The target is a bacterial polymerase nucleotidyl transferase domain-containing protein: MKQTIINKLREFFTLQPVEKVWIFGSYSRGEESKESDIDILVRFDKSANVTLFKYISIVNALQSLLRKKIDLVEEGQLKDFAKDSAEQDKILIYERKA

The starting design was an 82-residue minibinder: SRLLKALEELVSIVLEDDPKFRKRLIREVKEEYEKKPQSEFVKQLQQILETYVRHFLPREKAEKMMKIIKKRSKEIQKLVNQ

Co-folded model of the target and the binder:
């Protein structure tokens, strides 16, 4: 797992209305290539009222920051075929402290 | 404004068959369009609409609608740049 990417993600999400952020997929398993998407699972603050425009803005900012394609998935929105795999390999990378 | 009306018209055309999502997106357009540079906002709306079309419309209608989105988004960007 690449610590520089993880540090950038942590710093980015401190500025966002999120409770928890995980990575999953190839990056969480250490199987990533330079062309791999970064799969990110997010739990937004319940009070945040995240709009479609805010969601897209986060994706675009992350892609610009990391120079990689980002697959941003909200908790509870995983498709059935990916749900069990993501739950098994997800790694918590950010949690807002109470 | 001319920009807001053009954005709302594009949303109404693309989401003609989904009144619930259309109402939500129009509300978000009205609330958000002045909160960031207008060119960026138009690009984001284009992304939202293209994602909808690819995911929810039959292929033939999706292809037709995709052309409309791209053409109108370009025209709207011209309004932003005037």
């Amino acid at each position: 797992m690449k610590q520089t990417i993880i540090n950038k993600l942590r710093e980015f999400f401190t500025l966002q209305p999120v409770e928890k952020v995980w990575i999953f997929g190839s990056y969480s398993r250490g199987e990533e290539s330079k062309e791999s998407d970064i799969d990110i699972l997010v739990r937004f603050d319940k009070s945040a009222n995240v709009t479609l425009f805010k969601y897209i803005s986060i994706v675009n900012a992350l892609q610009s920051l990391l120079r990689k394609k980002i697959d941003l998935v909200e908790e509870g929105q995983l498709k059935d075929f990916a749900k069990d795999s993501a739950e098994q390999d997800k790694i918590l990378i950010y949690e807002r402290k109470a | 404004s001319r920009l807001l009306k053009a954005l709302e018209e594009l949303v109404s055309i693309v989401l003609e068959d989904d009144p619930k999502f259309r109402k939500r997106l129009i509300r978000e357009v009205k609330e958000e369009y002045e909160k960031k540079p207008q060119s960026e906002f138009v690009k984001q709306l284009q992304q939202i609409l293209e994602t909808y079309v690819r995911h929810f419309l039959p292929r033939e209608k999706a292809e037709k609608m995709m052309k409309i989105i791209k053409k109108r988004s370009k025209e709207i960007q011209k309004l932003v740049n005037q």

The site centred on a helical stretch of the target, where Leu52, Phe53 and Ile56 formed a hydrophobic patch flanked by polar Thr51, Ser57 and Asn60. The binder covered it with its second and third helices. All structures and outcomes here are computational predictions, untested by experiment. Each step mutated the incumbent, the best design so far, and was compared with it.

Step 1 combined Arg24Leu, Phe41His and Gln44Leu, and predicted binding was much weaker. The binder's Arg24 had rested against the target's Leu52, Phe41 against Phe53, and Gln44 against Phe53 and Ile56. Leucines might seem suited to such greasy partners, but the variant could not be placed reliably, and no single mutation can be blamed.

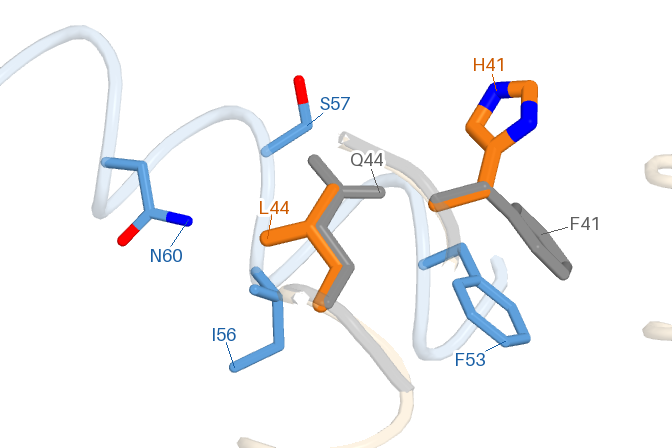
Gln44Leu and Phe41His on the incumbent's pose near the target's Phe53 and Ile56, with old side chains gray, new ones orange and target residues blue. Dashes in these pictures mark polar contacts in a single prediction; the text goes by what most predictions agree on, which may be fewer bonds.

In step 2, Glu28Thr scored far below the incumbent. Glu28, in the binder's second helix, had lain across the target's Thr51, Leu52 and Phe53 and hydrogen-bonded to the Leu52 backbone. The variant's position was uncertain, but short, branched threonine probably cannot reach far enough to do both jobs.

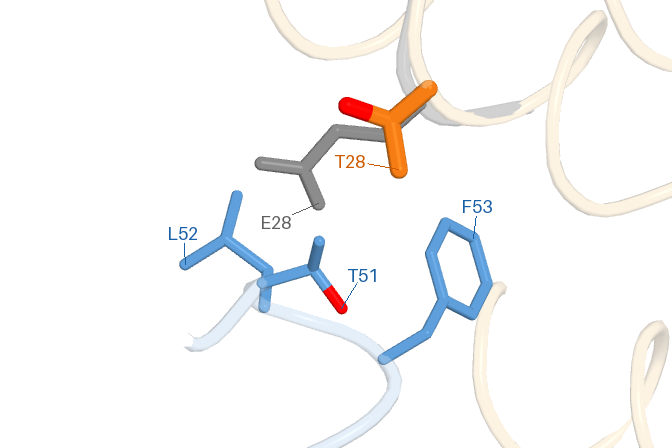
Glu28Thr, overlaid on the incumbent's pose, beside the target's Thr51, Leu52 and Phe53.

Step 3, Phe41Gln, left predicted binding about the same. The phenylalanine in the binder's third helix had packed against the target's Phe53, whereas glutamine only grazed it. That pairing of rings was apparently dispensable. The incumbent stayed.

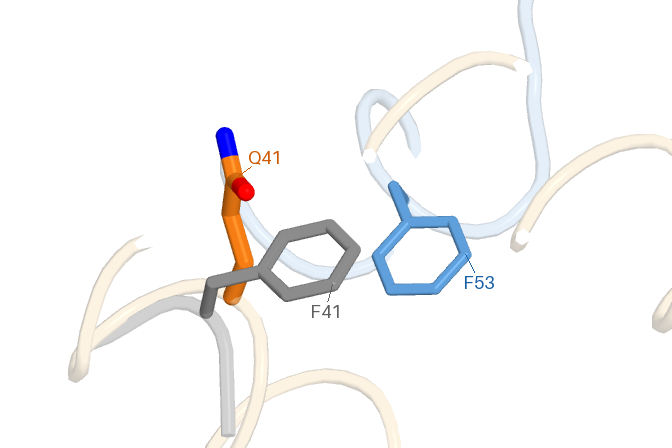
Phe41Gln next to the target's Phe53.

With Lys36Val, Phe41Trp and Gln44Tyr in step 4, the modelled interface deteriorated. Lys36, in a binder loop, had only brushed the target's Phe53 and Ser57, while the other two positions sat directly against Phe53. Larger rings there may have crowded it, though the variant had no dependable pose to confirm this.

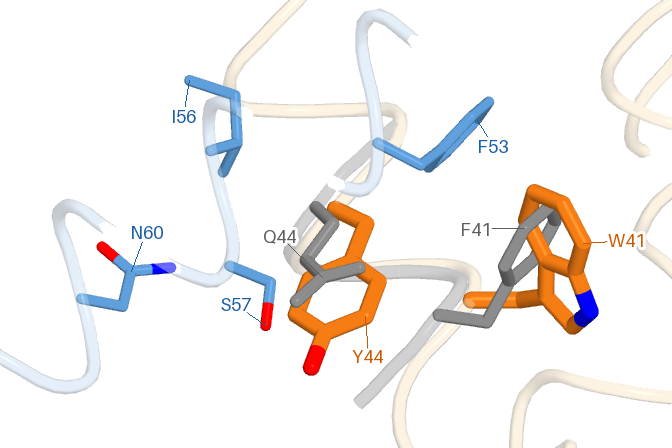
Gln44Tyr and Phe41Trp, superimposed on the incumbent's pose, near the target's Phe53, Ile56 and Ser57.

Step 5 made Arg24Phe, and predicted binding became far weaker. Arginine can lay its hydrocarbon stem against a residue like the target's Leu52 while keeping its charged tip in water or near polar atoms. Phenylalanine lacks that dual character, as did leucine in step 1, which may explain why neither variant settled convincingly on the target.

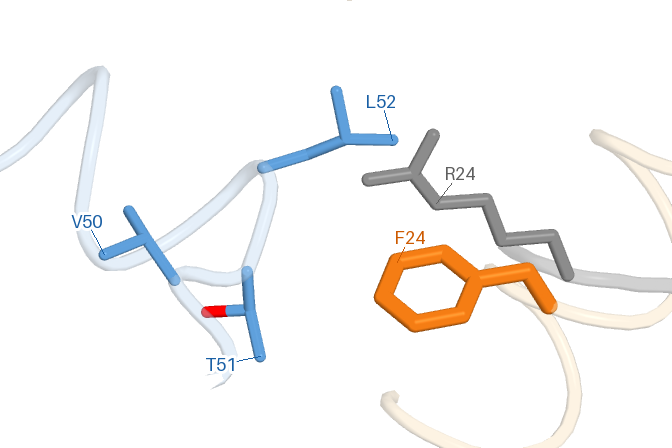
Arg24Phe, shown on the incumbent's pose, with the target's Val50, Thr51 and Leu52.

Step 6 paired Lys36Leu with Gln44Trp and scored well below the incumbent, leaving no trustworthy pose. The binder's Gln44 had been closely involved with the target's Phe53 and Ile56, while Lys36 was peripheral. That makes the bulky tryptophan a plausible culprit, although the two mutations were not separated.

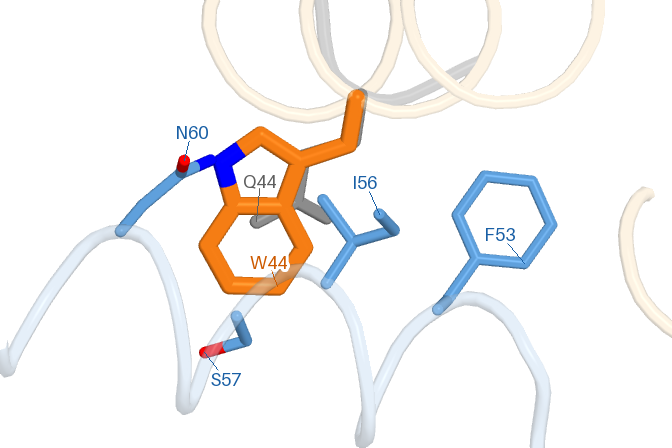
Gln44Trp, placed on the incumbent's pose, near the target's Phe53, Ile56 and Ser57.

Step 7 brought Glu28Lys, Lys36Arg and Leu45Ile, and the modelled interface deteriorated sharply. The binder's position in the complex became uncertain. Lysine cannot accept a hydrogen bond from the target's Leu52 backbone as glutamate can, which may have been enough. The altered loop residue, or the reshaped side chain at binder position 45 against Phe53, could also have contributed.

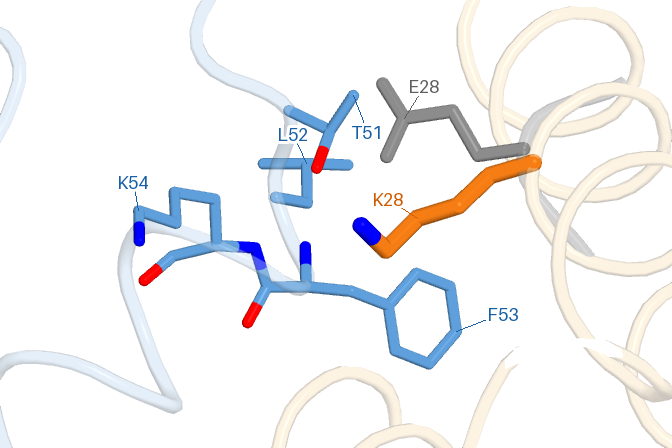
Glu28Lys, overlaid on the incumbent's pose, beside the target's Thr51, Leu52, Phe53 and Lys54.

In step 8, Leu45Lys made predicted binding much weaker. Leu45, in the binder's third helix, had been part of the hydrophobic lining around the target's Phe53. No reliable pose emerged, but a charge is probably costly in such a greasy spot, whether for the contact or for the binder's own fold.

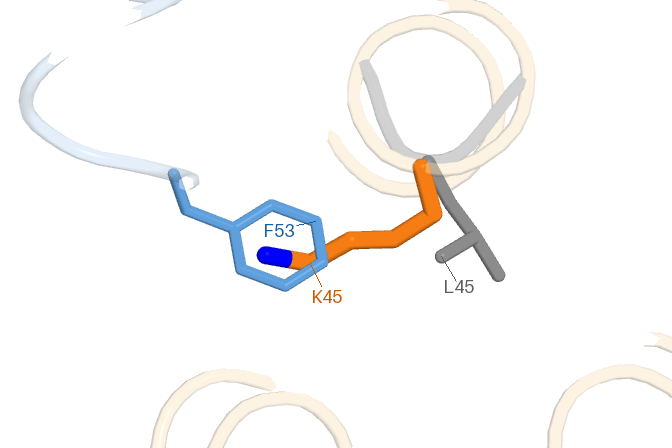
Leu45Lys, superimposed on the incumbent's pose, by the target's Phe53.

Step 9, Leu7Met, scored above the incumbent and replaced it. Neither side chain at this position in the binder's first helix made steady contact with the target. Elsewhere, the binder's Glu32 gained packing and a hydrogen bond with the target's Thr51. Methionine may have shifted how the helices sat together, but any such effect was indirect.

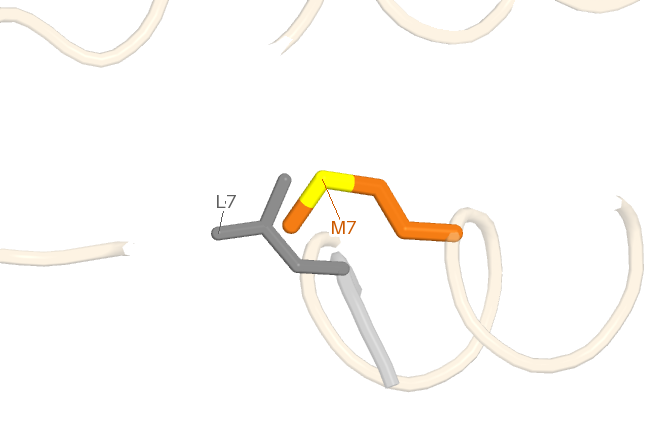
Leu7Met, with no target residue close enough to be drawn.

With His55Arg in step 10, the modelled interface improved, and the mutation was kept. Histidine at this position in the binder's third helix had made no lasting contact. Arginine reached a target strand, forming a salt bridge with Asp71 and a hydrogen bond to the Leu72 backbone. Its length and positive charge seem to have added a polar anchor beyond the hydrophobic patch.

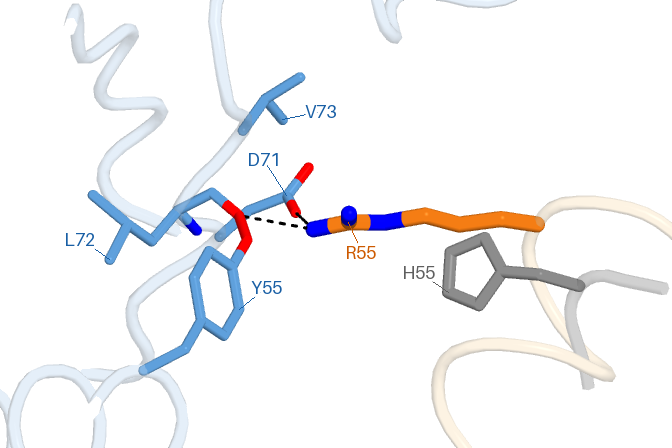
His55Arg with the target's Tyr55, Asp71, Leu72 and Val73.

Step 11 introduced Gln44Ile, Gln47Tyr and Ile48Tyr, and predicted binding was far weaker. In the incumbent, both glutamines touched the target's Ile56, with Gln44 hydrogen-bonded to Ser57 and Gln47 to Asn60. The binder's Ile48 nestled among Leu52, Phe53 and Ile56. The variant had no credible pose, perhaps because it gave up both amides while forcing a large ring into the centre.

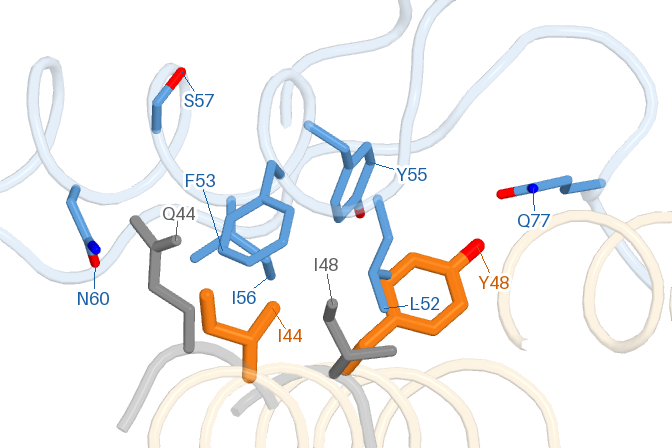
Gln44Ile and Ile48Tyr near the target's Leu52, Phe53, Ile56, Ser57 and Asn60.

Step 12 made Ala6Ser and Thr51Ile in the binder. Predicted binding was stronger, and both were carried forward. Position 6, in the first helix, had no steady target contact before or after, and position 51, in the third, only skimmed the target's Ile56 either way. The contacts do not explain the gain.

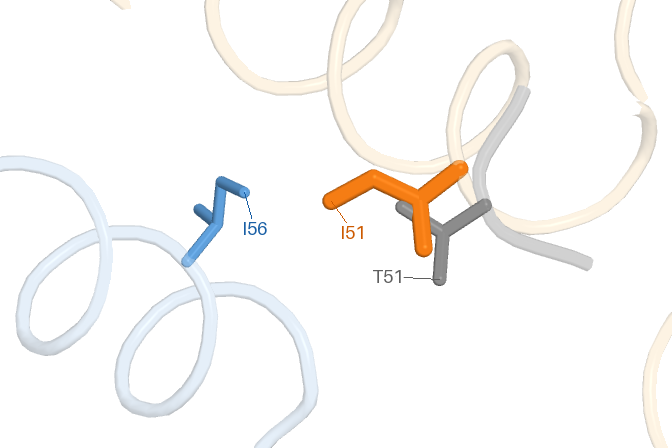
The binder's Thr51Ile beside the target's Ile56.

In step 13, Phe41Tyr, Leu45Phe and Gln47Met scored roughly level with the incumbent and were not kept. Both new rings still met the target's Phe53, although the binder's Leu25 lost touch with it. Met47 lay against Ile56 and Asn60 without glutamine's hydrogen bond. These positions apparently tolerate some change when packing is preserved, though gains and losses may have cancelled.

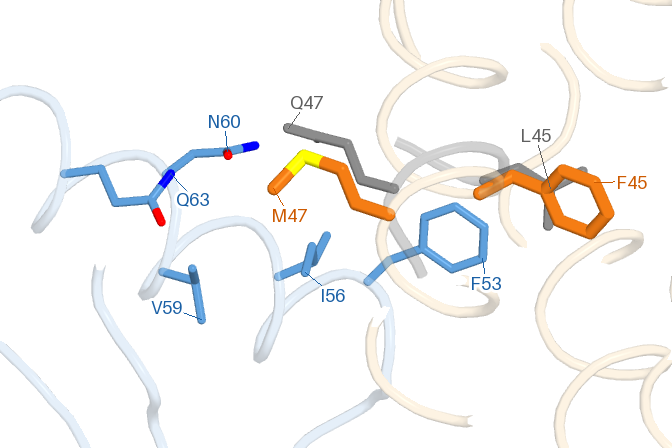
Gln47Met and Leu45Phe near the target's Phe53, Ile56 and Asn60.

Step 14 was the reversal Arg55His, and the modelled interface deteriorated. The salt bridge to the target's Asp71 disappeared, and histidine again found no steady partner. Together with step 10, this is good evidence that the arginine itself mattered, so it stayed.

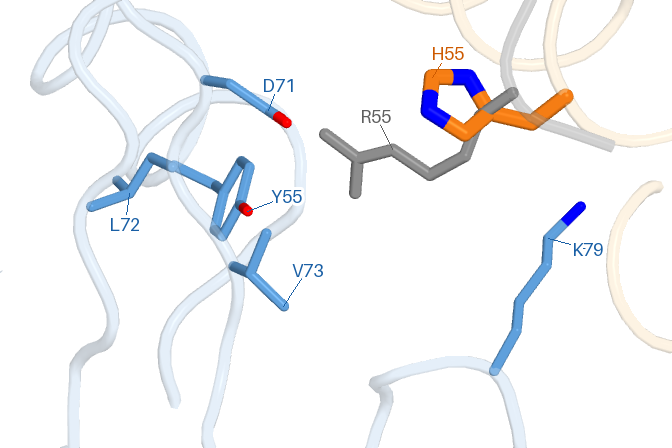
Arg55His with the target's Tyr55, Asp71, Leu72 and Val73.

Step 15, Phe21Trp with Leu25Trp, scored far below the incumbent. In the binder's second helix, Phe21 had rested on the target's Leu52, and Leu25 on both Leu52 and Phe53. Trp21 merely brushed Gln77, and Trp25 kept only Leu52. The binder's Arg24 also lost Leu52, while Glu28 and Val29 lost Phe53, suggesting that the added bulk pushed the helix off the patch.

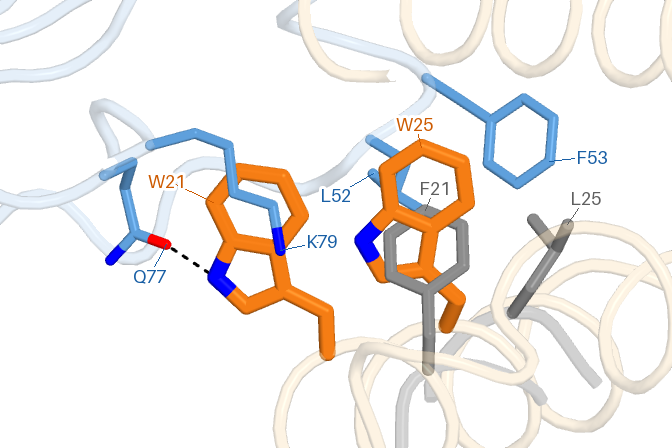
Leu25Trp and Phe21Trp near the target's Leu52, Phe53 and Gln77.

Step 16 combined Phe21Met, Phe41Leu and Lys43Arg. Predicted binding was stronger, and all three were kept. Met21 preserved the contact with the target's Leu52, and Leu41 the one with Phe53. Arg43 lightly touched Asn60, where lysine had made no steady contact, while the binder's Leu45 lost its contact with Phe53. Slimmer hydrophobic side chains may fit more easily, but the credit cannot be divided.

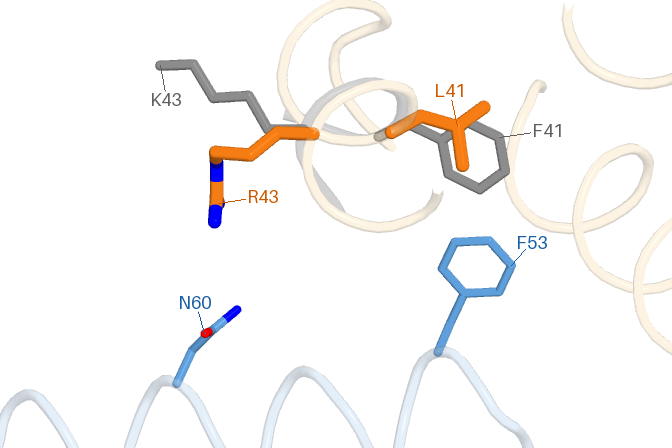
Phe41Leu and Lys43Arg near the target's Phe53 and Asn60.

That variant was the best overall, scoring far above the start with a confidently predicted interface. It carried Ala6Ser, Leu7Met, Phe21Met, Phe41Leu, Lys43Arg, Thr51Ile and His55Arg.

Its sequence was: SRLLKSMEELVSIVLEDDPKMRKRLIREVKEEYEKKPQSELVRQLQQILEIYVRRFLPREKAEKMMKIIKKRSKEIQKLVNQ

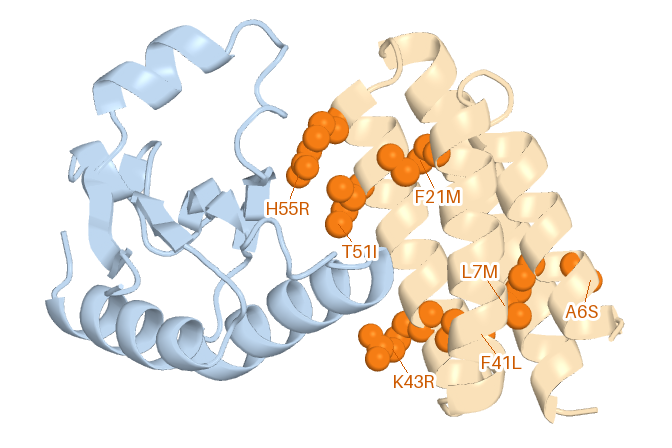
The final complex, with the target pale blue, the binder pale orange and side chains that differ from the start as orange spheres.

The predictions favor a binder that wraps the target's Leu52, Phe53 and Ile56 in moderately sized hydrophobic side chains. Here Met21 covered Leu52, Val29 and Leu41 met Phe53, Leu25 bridged the two, and Ile48 touched all three. Position 41 was forgiving and did not need a ring, while position 45 accepted leucine or phenylalanine.

Around that core, they favor long polar side chains, most of which both pack and hydrogen-bond. The clearest cases are the binder's Glu28 at the target's Leu52 backbone, Arg24 against Leu52 and bonded to the Val50 backbone, and Arg55 reaching Asp71 and the Leu72 backbone. The binder's Gln44 and Gln47 paired with the target's Ser57 and Asn60, though the latter bond appeared less essential.

The predictions argue against shortening the binder's Glu28, putting phenylalanine at 24, placing a positive charge at 45 or giving up Arg55. Tryptophans at 21 and 25, tyrosine at 48 and hydrophobic or aromatic replacements for Gln44 also look unpromising, although these were only tried in combinations.